Designing a minibinder for a Bacillota alpha/beta hydrolase fold-5 protein

This site asks a binder to satisfy exposed backbone hydrogen-bonding groups, cover nonpolar side chains on a strand and a helix, and fit against loops that mix aromatic and polar residues. The target is an alpha/beta hydrolase fold-5 domain-containing protein from Bacillota, possibly a single domain of it. All structures and binding effects here are model predictions, and experiments might disagree.

Target sequence: MILLGAYLYGDYPAEKTLTVYGTFNTSVAGKIDYTENIVVIEGGNHAQFGNYGKQKGDPDATISAAEQQNITVAAIKDFLAEINV

Starting minibinder, 94 residues: MSIEDILKKFDYVSLEIDLKGEIVYIIIRAPEEDAEKYLKEYPPIKHVSDDIRFVALRLVKNGKLIELVYGIPSEDEVDDAIDALSVILIKLFQ

Predicted structure:
């Protein structure tokens, strides 16, 4: 399972989960109580996983949307290769 | 490569919108088998974020499931989630 600006809740195995979020998404960071497969994108926000502009309450990123998306895709590719998917 | 070209690579594609107490489930692709079989095998997600909502794109090929999940604060951001999931999926297959 691949989580973008979201987190595990309950007993699902963290070793089967990739969690990706930007450093400006402090609410997601405060909810994570596991250490497995976490990718924190320095200078990333929530909206920049997409190209839809701005979401209410989301701070501006300090990196480009393309940079955040490229880091996210690289993390997904590595995770899928690791879990043999 | 277009989103349509990517989705054709999978046996089953669905979109789940979890609005906390209401679930909208949209089957995008199921060419060989009925939706009821896939819903039994891949039930609604129960272990993602307890206080925010989400949209999930679920992709199945050869019995292997990939779930891409995007957190949203409310139903007003469902289109934002579809954009984000589409952007990431397209870049993943470039």
């Amino acid at each position: 399972m691949i989580l973008l600006g979201a987190y595990l809740y309950g007993d699902y195995p963290a070793e089967k989960t990739l969690t990706v979020y930007g450093t400006f998404n402090t609410s997601v960071a405060g909810k994570i109580d596991y250490t497995e497969n976490i990718v924190v994108i320095e200078g990333g926000n929530h909206a920049q996983f997409g190209n839809y502009g701005k979401q209410k309450g989301d701070p501006d990123a300090t990196i480009s949307a393309a940079e955040q998306q490229n880091i996210t895709v690289a993390a997904i590719k590595d995770f899928l290769a690791e879990i043999n998917v | 490569m277009s989103i349509e070209d990517i989705l054709k690579k999978f046996d089953y594609v669905s979109l789940e919108i979890d609005l906390k107490g209401e679930i909208v489930y949209i089957i995008i692709r199921a060419p060989e088998e009925d939706a009821e079989k896939y819903l039994k095998e891949y039930p609604p997600i129960k272990h993602v974020s307890d206080d925010i909502r989400f949209v999930a794109l679920r992709l199945v090929k050869n019995g292997k499931l990939i779930e891409l999940v995007y957190g949203i604060p409310s139903e007003d951001e469902v289109d934002d989630a579809i954009d984000a999931l589409s952007v990431i999926l397209i870049k993943l297959f470039q």

The binder's fourth strand pairs with target I2 and L4. Its third helix lies across the target loop around F49 and the helix bearing Q69, while binder loop 47–52 follows target Y7 and Y9. Replacements are always in the binder, and each mutant is built on the template, the best design so far.

Predicted binding for E67M+Y70W is far weaker than for the template. M67 keeps the glutamate's contacts. W70 still touches target L4, H46 and F49 but lacks the tyrosine's hydrogen bonds to target H46 and Y52, making it the likelier cause.

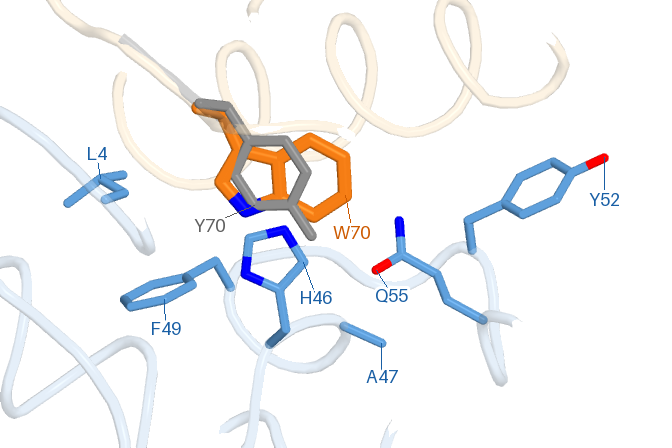
Y70W beside target L4, H46, F49 and Y52, with the old side chain gray, the new one orange and target residues blue. These views use one predicted model apiece and draw its polar contacts as dashes; only those that persist from model to model count as bonds in the text.

In Y70R+D83E, modelled recognition of the target is poorer. R70 retains hydrogen bonds to target H46 and Y52 but no longer rests against target F49 and Y52, and E83 drops a bond to the target Y52 backbone. Polar bonds alone may not substitute for an aromatic ring.

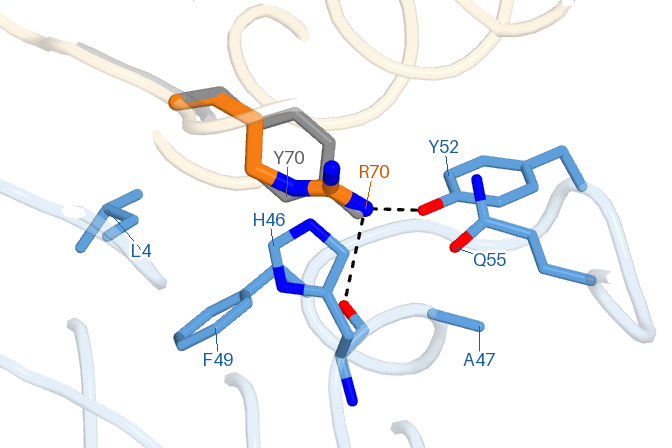
Y70R with target H46, F49 and Y52.

P31K+S49N+D80N versus the template: predicted equivalent, and not adopted. Binder position 31 has no stable contact with the target. N49 keeps the bonds to target Y7 and also reaches target A6, while N80 lies against target Y52 as the aspartate does.

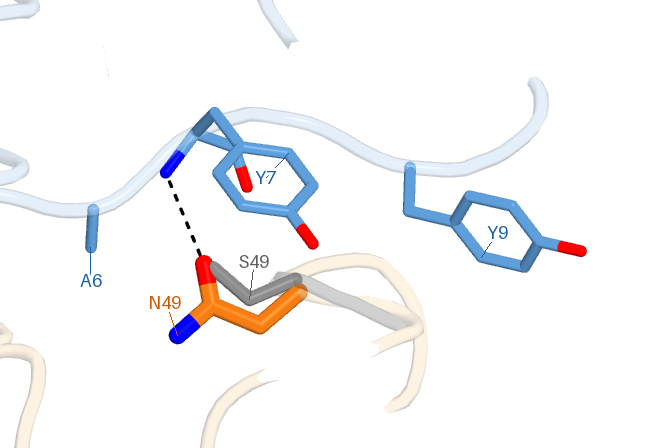
S49N with target A6, Y7 and Y9.

The D83E+A84I+I88R mutant is computed to bind much less strongly than the template. R88 bonds to the target F49 backbone but gives up contact with target L4, T72 and V73, plausibly a poor trade that puts charge in a largely nonpolar patch. I84 adds bulk by target G50 and Y52, and E83 loses the aspartate's hydrogen bonds.

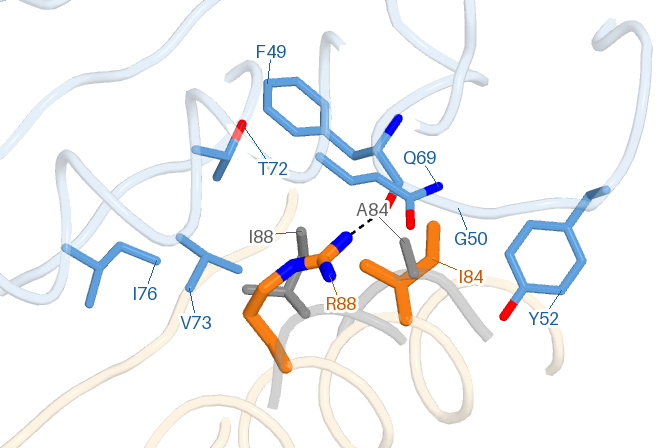
I88R and A84I with target F49, G50, Y52, T72 and V73.

Expected binding after D50N+I52F+V69A: about unchanged, so the template stays. Both loop replacements let go of target Y7. A69 loses side-chain contact with target M1 and L3 yet keeps its backbone bonds to target I2 and L4, suggesting that the pairing matters more here.

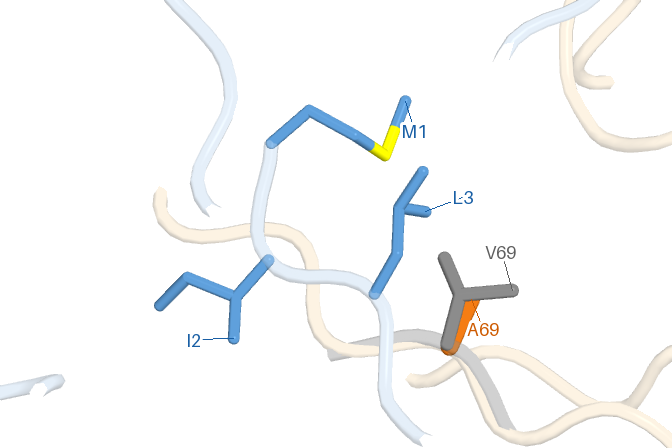
V69A with target M1, I2 and L3.

If tested, D50Y+I52L+Y70L is expected to fall behind the template. L70 covers target L4 and F49, but its hydrocarbon side chain cannot hydrogen-bond to target H46 or Y52. Y50 loses the bonds to target Y7, which L52 still touches. The previous mutant tolerates losing those bonds, so suspicion falls on Y70L.

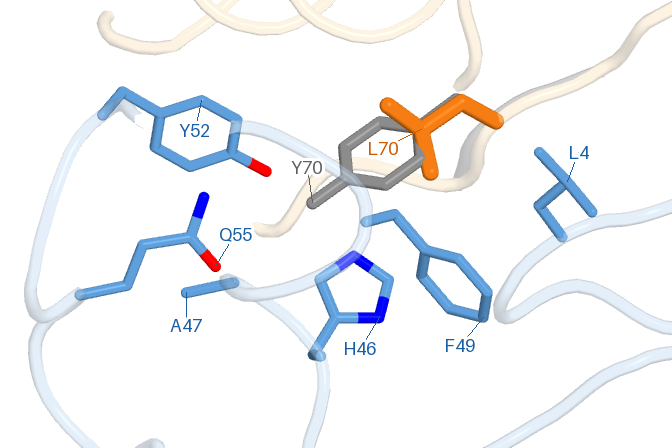
Y70L with target L4, H46, F49 and Y52.

Binding for V69W+K91N+L92D looks far weaker than the template's in the model. W69 preserves the valine's contacts, and N91 shifts from target Q69 to V73. D92 sets a carboxylate against nonpolar target V73 and I76, a probable penalty, though binder H47 also loses its backbone bond to target Y9.

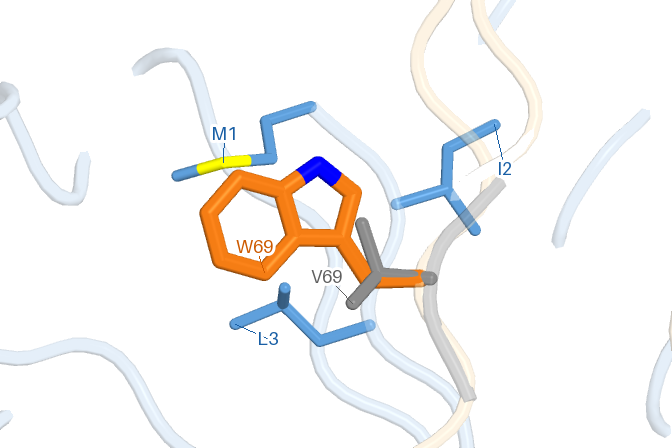
V69W with target M1, I2 and L3.

In E67I+Y70W+K91T, predicted recognition is much poorer. I67 keeps the strand contacts, and T91 trades target Q69 for V73. W70 touches the same residues as tyrosine without forming its hydrogen bonds, which suggests that ring contact alone is insufficient.

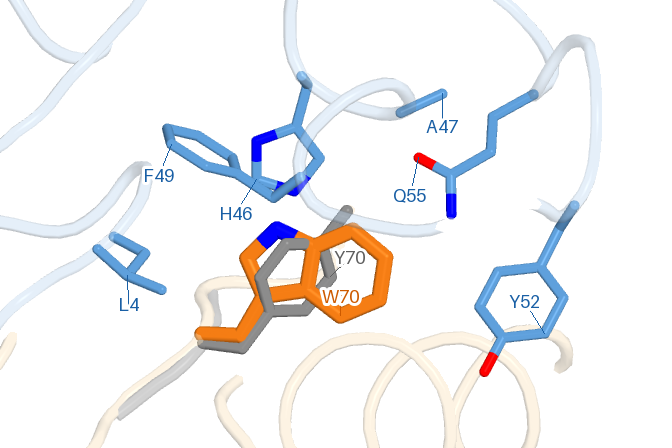
Y70W with target L4, H46, F49 and Y52.

S49A+E77Y+D80Q against the template: computed to be equivalent, and set aside. A49 loses the serine's side-chain bond but stays paired with the target Y7 backbone. Y77 adds a bond to the target K56 backbone, and Q80 still meets target Y52. Small gains and losses may cancel.

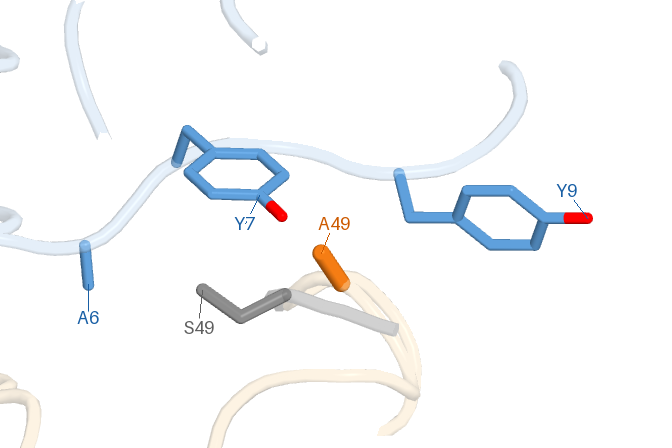
S49A with target A6, Y7 and Y9.

The Y70L+A84L+Q94E mutant is predicted to bind far less strongly than the template. L70 again gives up target H46 and Y52, while L84 extends to target G50 and Q69, possibly crowding the helix. Binder S49 also loses its pairing with target Y7. E94 sheds only a marginal contact with target K77.

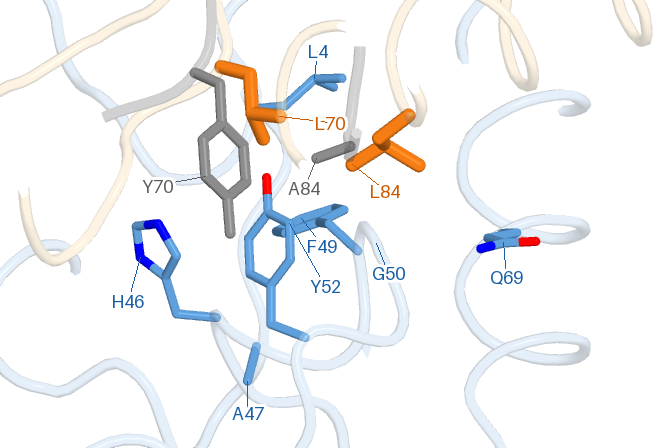
Y70L and A84L with target H46, F49, G50, Y52 and Q69.

Modelled binding after V69F+D80W+L92Y: essentially unchanged, leaving the template in place. F69 keeps the valine's contacts, W80 adds target G53, K54 and Q55, and Y92 adds target V73 and L80. Large rings seem to fit, although lost contacts at binder H47 and V48 may offset any benefit.

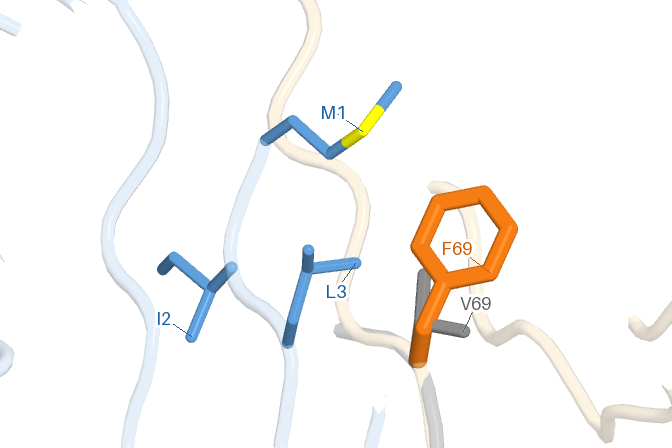
V69F with target M1, I2 and L3.

In a test, Y70R+A84L+I88F would be expected to trail the template. R70 bonds to target H46 but loses target L4 and Y52, and L84 reaches target G50. F88 stays among target L4, T72 and V73 and adds target F49 and I76, a chemically reasonable match whose own effect cannot be separated.

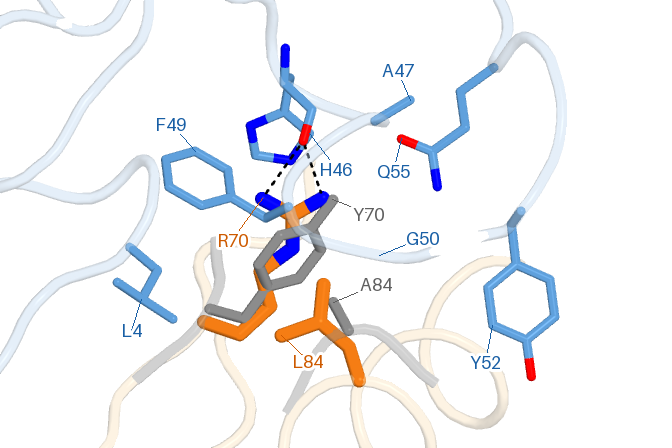
Y70R and A84L with target L4, H46, F49, G50 and Y52.

Computed binding strength for D80E+A84K is lower than for the template. E80 leaves target Y52 and only grazes target G53. K84 pushes a long, charged chain against target A47, F49 and G50, and binder Y70 loses its bond to target Y52. The lysine may be disturbing its neighbours.

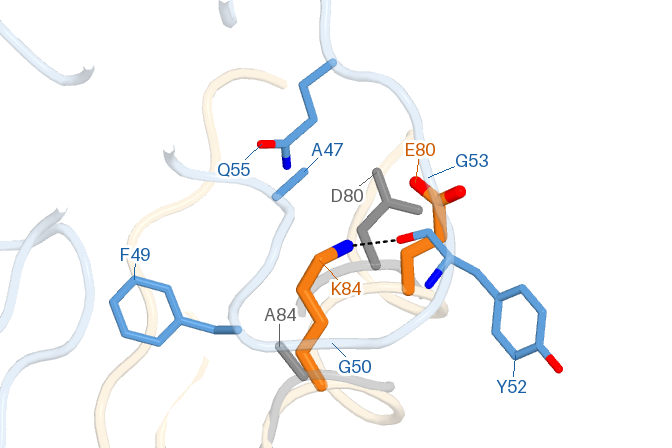
A84K and D80E with target A47, F49, G50, Y52 and G53.

In I3L+D80N, predicted recognition is better, and this mutant becomes the template. Binder position 3 has no lasting target contact before or after, and N80 touches target Y52 as before, now without a charge. The contacts do not explain the gain, and D80N also appears in an earlier mutant that comes out level.

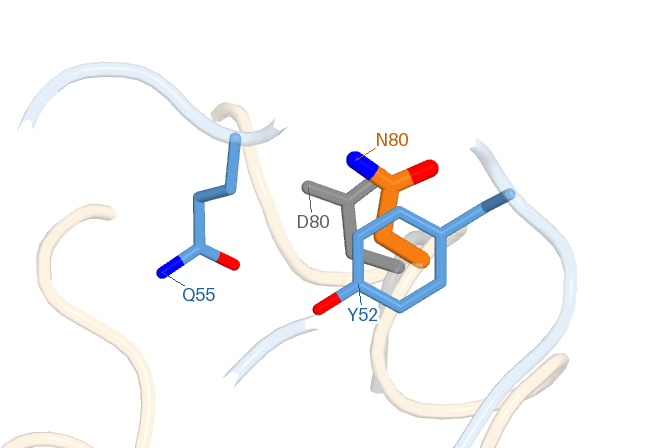
D80N with target Y52 and Q55.

D50S+N80D versus the new template: predicted worse. S50 loses contact with target Y9, while D80 restores the charge beside target Y52. This fits a preference for the neutral amide at binder position 80, but the loop replacement could also be responsible.

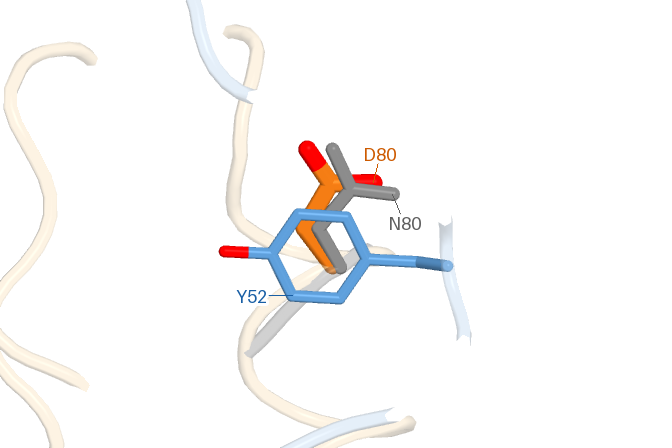
N80D with target Y52.

The H47G+S49N+D83N mutant is modelled to bind more strongly than the template and takes its place. G47 gives up target Y12 but keeps the backbone bond to target Y9. N49 adds target A6, and N83 holds target N51 and Y52 without a charge. Binder D50 regains bonds to target Y7, so the loop may sit better, though no single replacement can be credited.

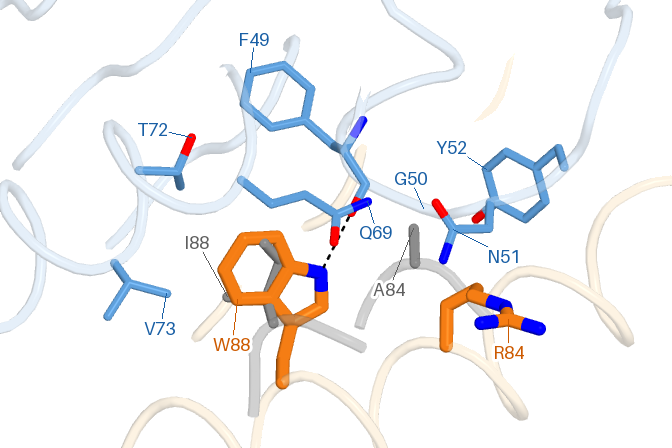
I88W and A84R with target F49, G50, N51, Q69, T72 and V73.

That mutant follows D83S+A84R+I88W, which is built on the I3L+D80N template. Predicted binding after D83S+A84R+I88W: greatly reduced. S83 loses target N51 and Y52, R84 moves from target F49 to G50 and N51, and binder V87 loses those two partners. W88 keeps the isoleucine's contacts, so the shortened side chain at 83 and crowding at 84 are plausible causes. Only H47G+S49N+D83N is carried forward.

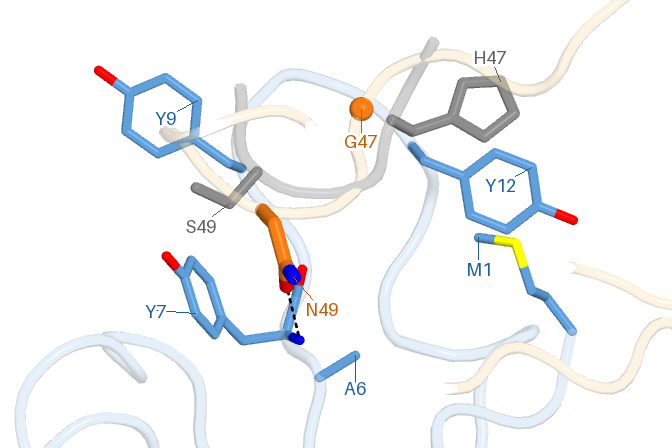
S49N and H47G with target A6, Y7, Y9 and Y12.

If tested, E67M+V69G+A84K is expected to land far behind the template. M67 changes no contacts. G69 keeps the backbone pairing but loses target M1 and L3, and glycine may loosen the strand. K84 again meets target A47, F49 and G50 as binder Y70 loses its bond to target Y52.

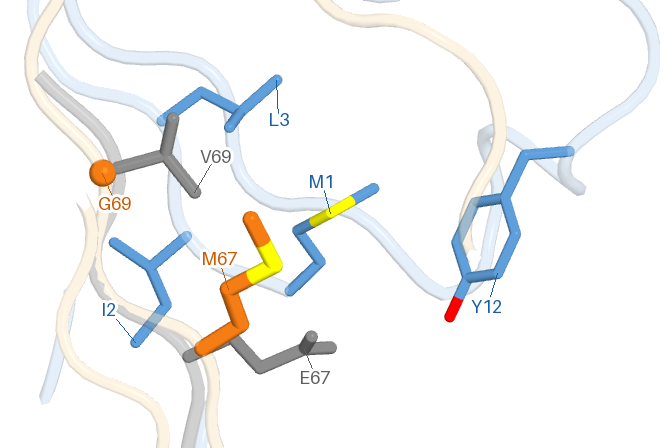
V69G and E67M with target M1, I2 and L3.

Predicted binding for Y12F+V87T is weaker than for the template. Binder position 12 makes no stable target contact in either form. The more polar T87 keeps target G50 and Q69 but loses target N51. Binder N49 also loses its bonds to target Y7, which the local changes do not explain.

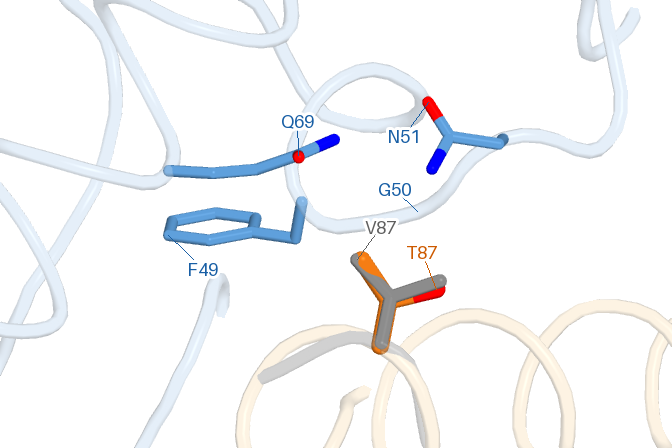
V87T with target F49, G50, N51 and Q69.

The best design overall is I3L+H47G+S49N+D80N+D83N, predicted to bind better than the start, with a confidently modelled interface.

Final sequence: MSLEDILKKFDYVSLEIDLKGEIVYIIIRAPEEDAEKYLKEYPPIKGVNDDIRFVALRLVKNGKLIELVYGIPSEDEVDNAINALSVILIKLFQ

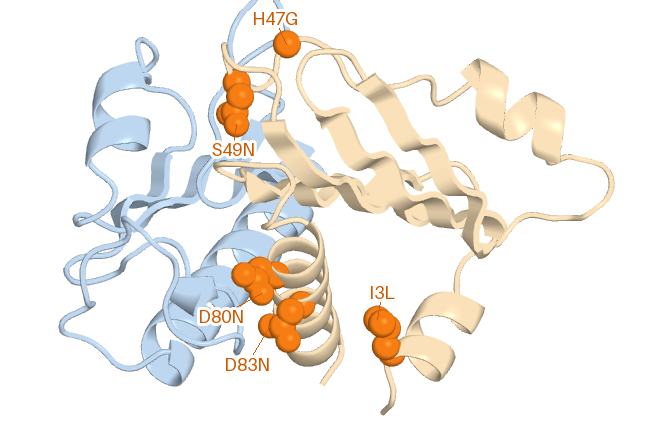
The final complex, with the target pale blue, the binder pale orange and side chains that differ from the start as orange spheres.

The predictions favor a binder whose positions 67, 69 and 71 pair through the backbone with target I2 and L4. They favor tyrosine at 70, combining ring contact with hydrogen bonds to target H46 and Y52; every mutant with tryptophan, leucine or arginine there falls behind. On the binder helix they favor a small alanine at 84 and nonpolar side chains at 87, 88 and 92, with tyrosine also tolerated at 92.

The best combination places neutral asparagines at binder positions 80 and 83, beside target Y52, and uses binder G47, N49 and D50 along target Y7 and Y9. Since the replacements come in groups, these preferences remain inferences. The predictions argue against bulk or charge at binder position 84, charge at 88 or 92, and giving up either the ring or the hydroxyl of Y70.